# Fitting an antibody Fv to a MarR-type helical surface

A binder faces a mixed chemical problem on this target, an HTH MarR-type domain-containing protein from the Terrabacteria group. The site combines a helix, where hydrophobic side chains lie among lysines and glutamates, with neighboring polar loops. Covering the oily parts means also accommodating the charges beside them.

Target sequence: MMLEEEMLRSYINMSANIKENRLLSDLSFNEIMVMNLIVEEEMSFKELQNRLNILKSQLNRIINDLKNKSLIETYIPLDDKRKLMIKKGSNIALYFKEHEKMLKLMSLVKKELGENDFKKLIELLNKTTSVIKGVEND

Starting Fv: VH: EVKLQESGPSLVKPSQTLSLTCSVTGDDISVHLSSWIRQFPGNRLEYMGFVFFFDFTDYNPSLKSRISITRDTSKNQYYLDLNSVTTEDTAVYYCANDADLYWGQGTTVTVSS VL: DIELTQSPATLSVTPGNSVSISCRASQSLVGSKGHNRLFWYQQKSHESPRLLIKYASELESGIPSRFSGSGSGTDFTLSINSVETEDLAVYFCQQEKASPWTFGGGTKLEIK

The two are predicted to dock like this:
């Protein structure tokens, strides 16, 4: 089997096992990605859309689902009525509880691989992402 | 094995600040919700709040103006400060970690003049 | 706040018999994927609480199979089949559906 094929299969298998983990029981992968982006600092809808590389309609659905769970709130700034802002909501603890499960999983992976190999894995994943982005931005 | 241990004064005067420390061994608090829960006479439990990564906190609204939960990841410790205590704050105080799977033994705090 | 009402407040049982403890929530505890965000704890005298049941029905690792949880939405039950003397404790339900997270008032299980 070609290394390219092995890489694709390894990525798919890892992604599938993360998605099937109990850690995603109340939040979809896309919902977690939105929360990860806004937890430190609120963002505009446009900024989120650009960061996630998804369609406006997809992001609208995610935002509506998160609002229904009280995980986020939206508002329009007084100084720019065309800018929709997204910030964390009153039930943010639900996201933190689900995120803790993911951090525990990553902590177990780090323990099994050892810290040096885990750091190298992060480095290689970041380099891979940069290469992929470079093709898209040519 | 994960162990949590509460420490601090057992007697606090009304209007003072109650300060407790949770010392954690066997796991890294930086990847866990670091919680405080108290149990009143008569067994009623109250979730007080937590601190998490980037020092995010979530506090029970009934305590929000009086409570502060902080941590020091270099010492693997986290802390409870409860201001302006009254006799109604007399309780057993527990720290809990790892999705509330691991609890400390609890420390009894009496608020009395 | 989501209120959790437990009943009965006290329950006496002869070893070997079975018991059920009720927890009723003021709002539905069902998460978006159908999981009930309801948990059961056991607290023996002079001990901290111990997790028994996750997500209404999932038995925590290391907990005896005589413990089970059932229910959905607003009505939940902890069942202990063939009660043993070591089960003398106070039992609490807890919700994580909405902040602040809240506990039931407790049910004291006494052994005759």

Binder residues are labeled heavy or light, and numbering runs sequentially along each chain. Every structure and binding effect here comes from a computer model's assessment of the interface, not from measurement. Each trial makes its swaps on the current lead, initially the starting Fv, and is compared with it.

## CDR-H2 and the light-chain loops

Trial 1, heavy F50Y + light Y55F, comes out far behind in the prediction. In the current lead, heavy F50 rests against target A93 and F96, and light Y55 hydrogen-bonds to target K101. One swap adds a hydroxyl at a hydrophobic contact, while the other removes one from a polar contact. Either could be costly, but the model cannot place the variant reliably.

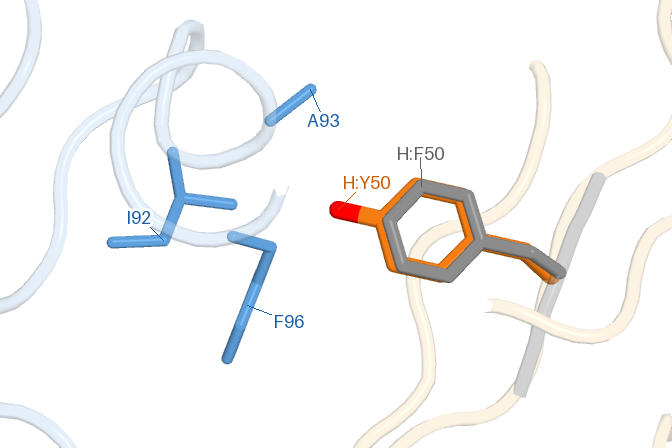
Heavy F50Y near target I92, A93 and F96, with the old side chain gray, the new one orange and target residues blue. Dashes in these pictures mark polar contacts in a single prediction; some don't hold up in repeat predictions, and the text doesn't count them.

Trial 2, heavy F56H + light K97Y, comes out ahead and becomes the current lead. Heavy H56 keeps the phenylalanine's contacts with target V39, E40 and F96, and light Y97 keeps the backbone hydrogen bond to target N91. A more polar ring may suit the acidic neighbor, but the unchanged contacts do not explain the gain.

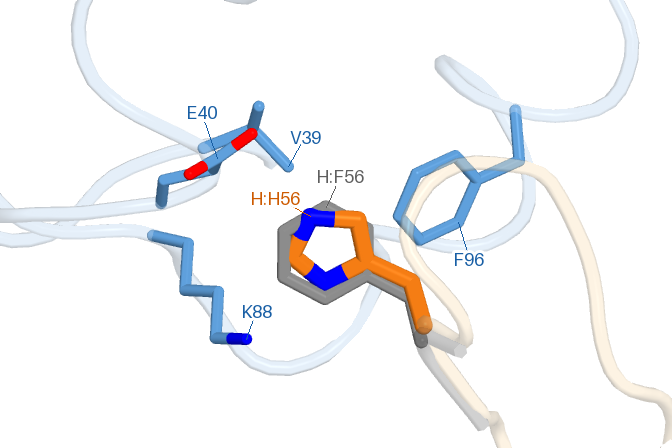
Heavy F56H with target V39, E40, K88 and F96.

In trial 3, heavy F52L + light E96T falls far behind, with no dependable binding arrangement. Heavy F52 spans target F96, H99, E100 and L103, and light E96 forms a salt bridge with target K97. Leucine lacks the broad ring face, and threonine lacks both reach and charge, so both sites plausibly suffer.

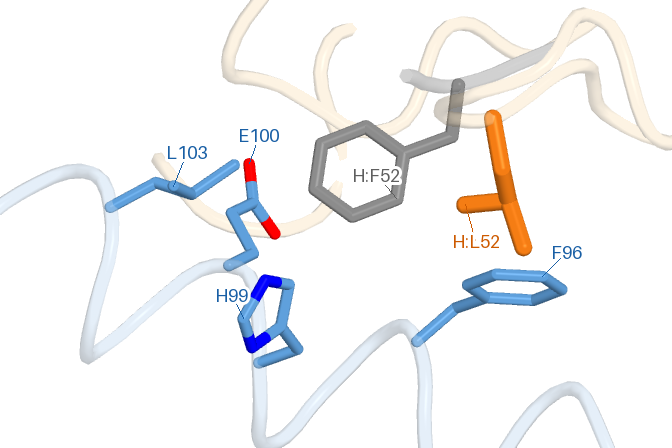
Heavy F52L, laid onto the earlier design's pose, with target F96, H99, E100 and L103.

Heavy F50W + light Y55H, trial 4, ends up behind in the prediction. The tryptophan still meets target A93 and F96. The histidine, however, only grazes target K101, whereas the tyrosine hydrogen-bonds to both K101 and S25 of the target. Heavy H32 also loses its hydrogen bond to target E100. The shorter light-chain ring is a plausible cause, though it is not tested alone.

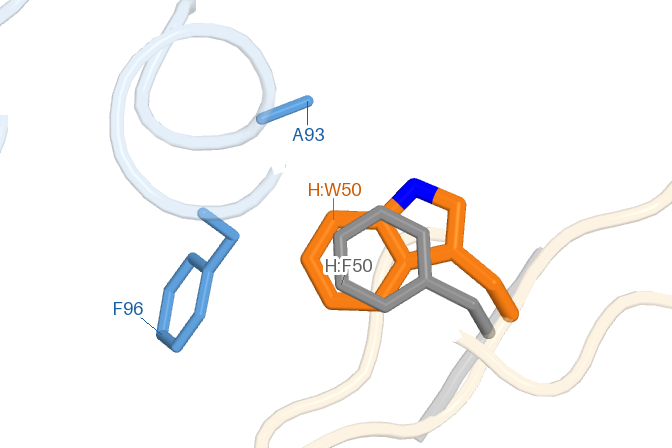
Heavy F50W beside target A93 and F96.

## The helix face and its charged flank

Trial 5 combines heavy V31I + light S32D + light E96Q and comes out ahead, so all three swaps carry forward. Heavy I31 settles against target L103, which valine only brushes. Light D32 trades hydrogen bonds to target K69 and the D26 backbone for a salt bridge with K69. Light Q96 holds target K97 through a hydrogen bond instead of a salt bridge. Elsewhere, heavy H56 and light S99 gain hydrogen bonds to target K88 and N91, respectively. Closer hydrophobic fit and a new charge pair may both contribute.

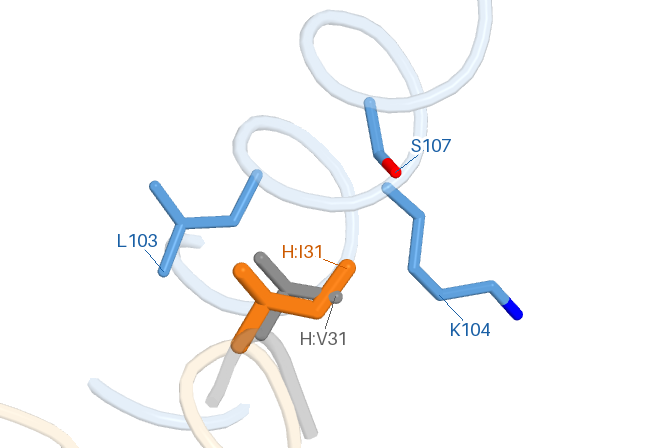
Heavy V31I with target L103, K104 and S107.

With heavy F52W + heavy F53Y, trial 6 drops far behind. Heavy W52 reaches target Y95 but leaves E100, and heavy Y53 makes no lasting contact where phenylalanine meets target V39, F96 and H99. Heavy L33 and A99 also lose their hold on target E100. Enlarging these adjacent rings together seems to disturb their fit along the helix.

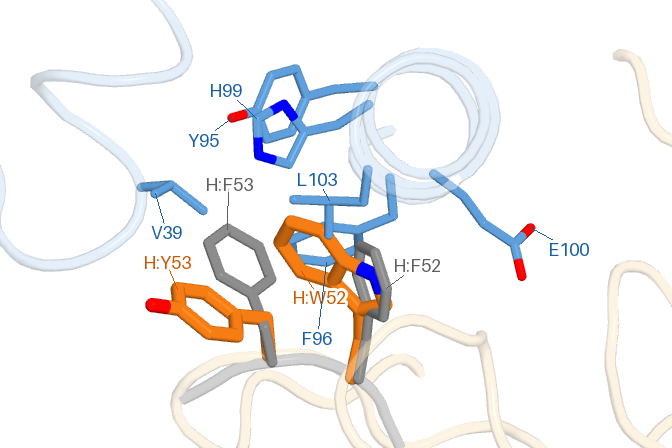
Heavy F52W + heavy F53Y with target V39, Y95, F96, H99, E100 and L103.

Trial 7, heavy F54V + light R37P, also comes out far behind. Heavy V54 gives up the ring's contact with target E40. Light R37 forms salt bridges with target D26 and E98 and lies against L94, whereas proline merely skims target K97. Hydrogen bonds from the heavy chain to target E100 vanish too. Leaving the acidic pair without its arginine is a likely cost, and proline may also distort the loop.

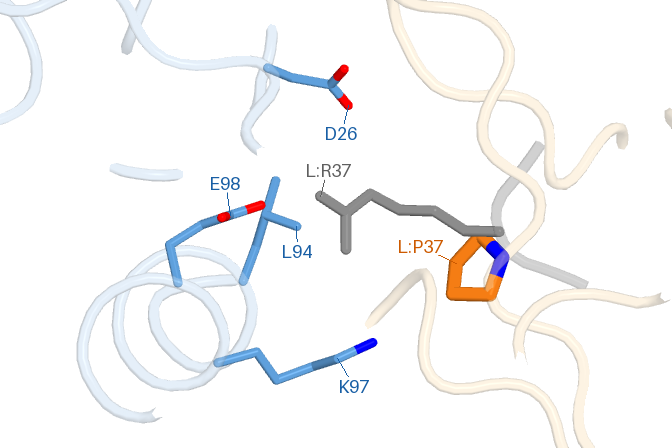
Light R37P with target D26, L94, K97 and E98.

The prediction puts trial 8, heavy I31F + light R37L, far behind and offers no trustworthy pose. Phenylalanine adds bulk beside target L103, while leucine cannot reproduce the salt bridges to target D26 and E98. A second large setback on replacing light R37 suggests that its charge matters, although each comes with another swap.

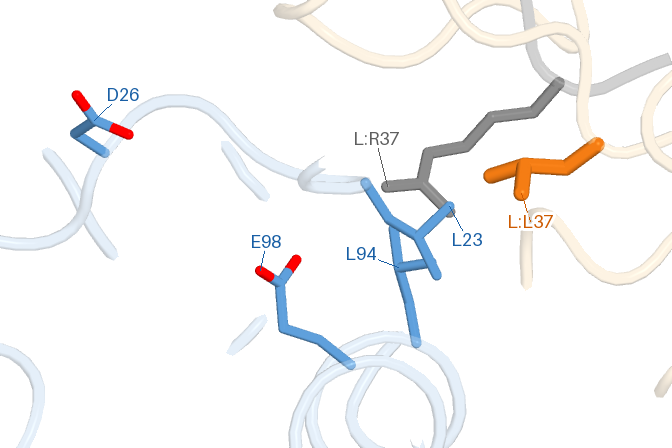
Light R37L with target L23, D26, L94 and E98.

## CDR-L3 and the surrounding loops

Trial 9, light K33Q + light Q96L + light Y97N, trails by a wide margin. Light Q33 stays against target S25 and D26, and light N97 retains the backbone bond to target N91. Light L96, though, cannot hydrogen-bond to target K97 and hardly reaches it. Heavy H32 and light S99 each lose a hydrogen bond as well. Among the swapped residues, position 96 shows the clearest loss, suggesting that the target lysine needs a polar partner.

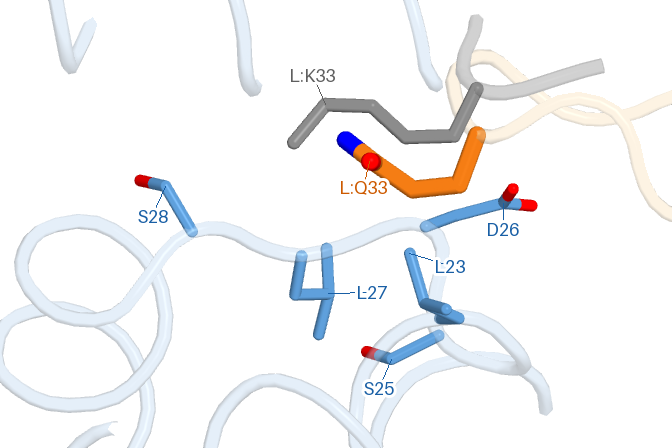
Light K33Q with target L23, S25, D26, L27 and S28.

Light Y55H + light S99M leaves trial 10 behind the current lead. Histidine again lacks the tyrosine's hydrogen bond to target K101. Methionine loses both the side-chain and backbone bonds that serine makes to target N91, and the backbone bond from heavy A99 to target E100 disappears. Both swaps appear to exchange directed polar contacts for glancing ones.

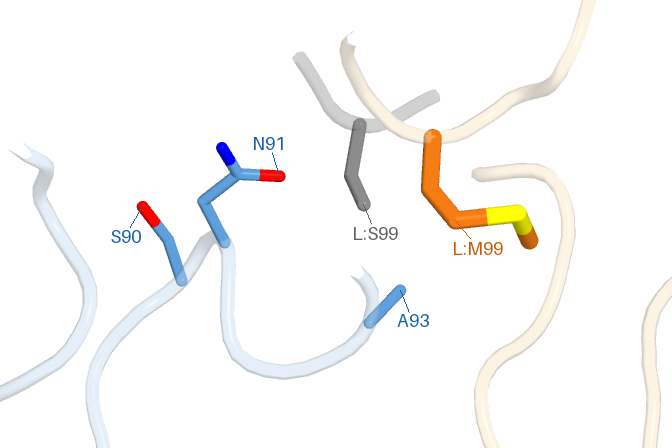
Light S99M with target S90, N91 and A93.

Trial 11, heavy F50Y + light Y97G, comes out far behind, and the model cannot settle on a complex. Glycine could loosen the loop whose backbone bonds to target N91. Yet heavy F50Y has now appeared in two variants with this result, which hints that its hydroxyl fits poorly near target A93 and F96.

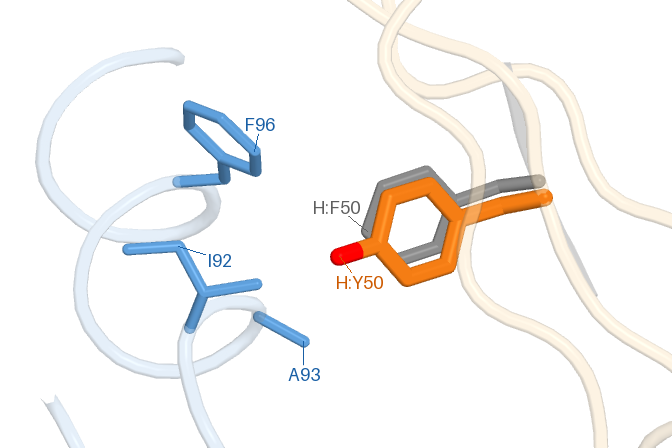
Heavy F50Y near target I92, A93 and F96.

In trial 12, heavy S34N + light A98Y moves ahead in the prediction and becomes the current lead. Heavy position 34 has no persistent target contact before or after, and light position 98 only brushes target N91 either way. Elsewhere, heavy L33 gains contact with target F96 and light K33 gains a backbone bond to target D26, while light S99 loses its side-chain bond to N91. The benefit may be indirect, through loop shape.

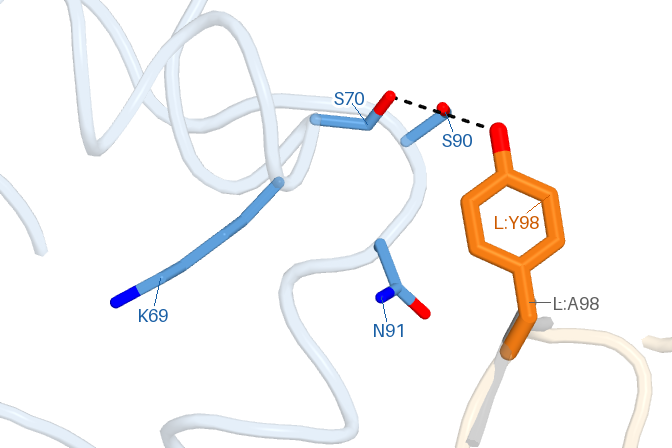
Light A98Y with target K69, S70, S90 and N91.

## CDR-H1, CDR-H2 and CDR-L1

Trial 13, heavy F52N + heavy F54R, comes out behind. The arginine adds a salt bridge to target E40, but the asparagine keeps only target F96, giving up H99, E100 and L103. The new charge pair apparently cannot make up for the helix surface left uncovered.

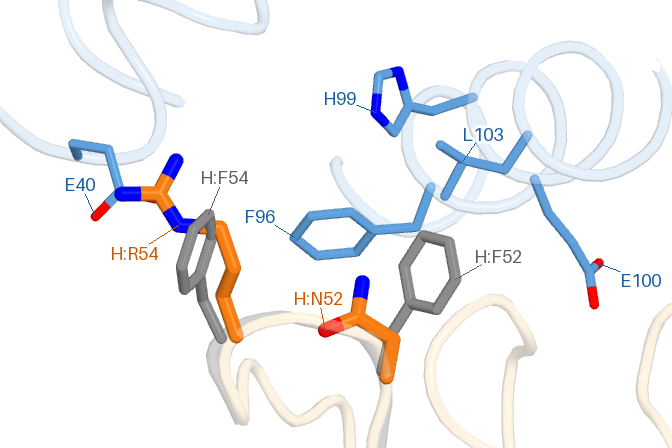
Heavy F52N + heavy F54R with target E40, F96, H99, E100 and L103.

Heavy I31W + light Y97K puts trial 14 behind as well. Tryptophan extends beyond target L103 to K104 and S107, but heavy H32 and D98 no longer press against K104, and heavy F53 leaves target F96. The bulky ring may gain contacts at its neighbors' expense. Light K97 keeps the backbone bond to target N91, but it undoes part of an earlier gain and could also contribute.

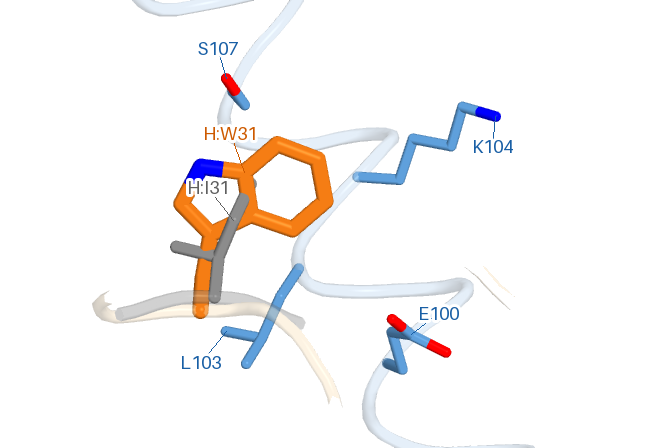
Heavy I31W with target E100, L103, K104 and S107.

Trial 15, heavy I31G + light Y98S, finishes behind in the prediction. Glycine has no side chain to cover target L103, and heavy H32 loses its bond to target E100. Light S98 stays as marginal to target N91 as the tyrosine is. Together with the large rings tried earlier, this suggests that heavy position 31 suits a medium-sized hydrophobic residue.

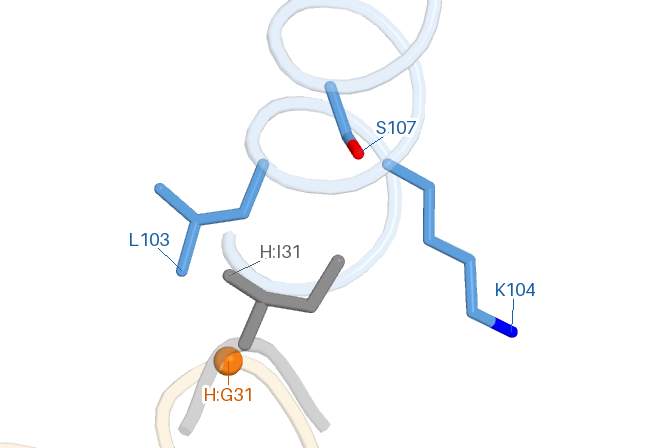
Heavy I31G with target L103, K104 and S107.

Trial 16, heavy H32Y + light K33R, comes out about level, so the current lead stays. Heavy Y32 remains against target K104 but lacks the bond to E100, and light R33 keeps target S25 while releasing D26. A new salt bridge from heavy D27 to target K111, and a bond from light H35 to the target L23 backbone, may offset these losses.

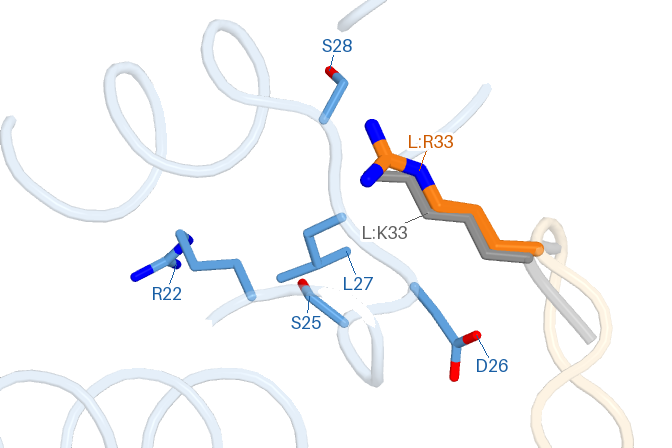
Light K33R with target R22, S25, D26, L27 and S28.

With heavy F52Y + light K33R + light H35N, trial 17 is roughly even in the prediction and is not carried forward. Heavy Y52 preserves the phenylalanine's contacts and adds hydrogen bonds to target H99 and the E100 backbone. Light R33 again releases target D26, while light N35 bonds to the target L24 backbone but leaves S25 and D26. Gains on the helix may balance losses on the loop.

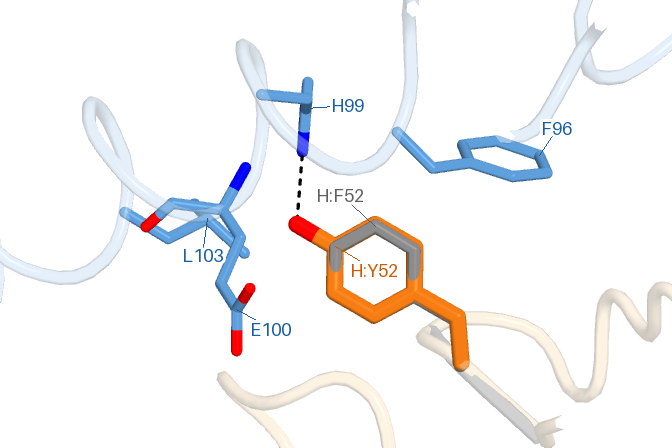
Heavy F52Y with target F96, H99, E100 and L103.

## What the target wants

The best design is the one from trial 12, carrying heavy V31I + S34N + F56H and light S32D + E96Q + K97Y + A98Y. It comes out far ahead of the start in the prediction, though its modelled interface is only moderately confident.

Final Fv: VH: EVKLQESGPSLVKPSQTLSLTCSVTGDDISIHLNSWIRQFPGNRLEYMGFVFFFDHTDYNPSLKSRISITRDTSKNQYYLDLNSVTTEDTAVYYCANDADLYWGQGTTVTVSS VL: DIELTQSPATLSVTPGNSVSISCRASQSLVGDKGHNRLFWYQQKSHESPRLLIKYASELESGIPSRFSGSGSGTDFTLSINSVETEDLAVYFCQQQYYSPWTFGGGTKLEIK

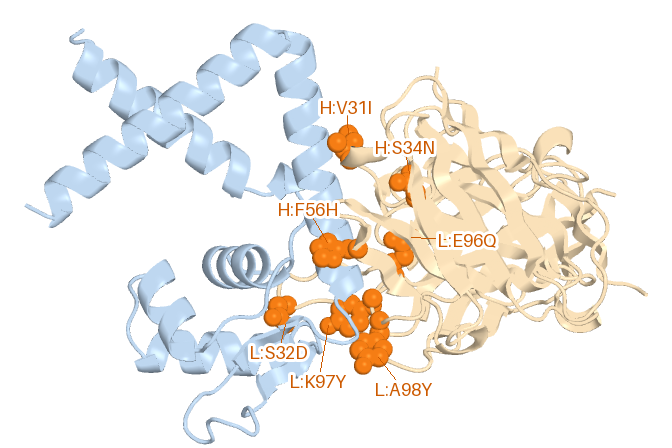
The whole final complex, with the target pale blue, the binder pale orange and side chains that differ from the start as orange spheres.

Because swaps come in groups, the preferences at single positions are inferences. On the heavy chain, the predictions favor hydrophobic cover for target A93, F96, H99 and L103: phenylalanine at 50 and 53, phenylalanine or possibly tyrosine at 52, and isoleucine at 31. Histidine suits heavy 56, beside target V39, and the unchanged heavy D98 pairs with target K104.

On the light chain, they favor matched polar partners: R37 for target D26 and E98, D32 for target K69, Y55 for target K101, and Q96 for target K97. Light Y97 and S99 hold target N91 through their backbones.

The predictions weigh against tyrosine at heavy 50, non-aromatic residues at heavy 52, enlarging heavy 52 and 53 together, and glycine or large rings at heavy 31. They also disfavor removing the charge at light 37, the hydroxyl at light 55 or the polar tip at light 96.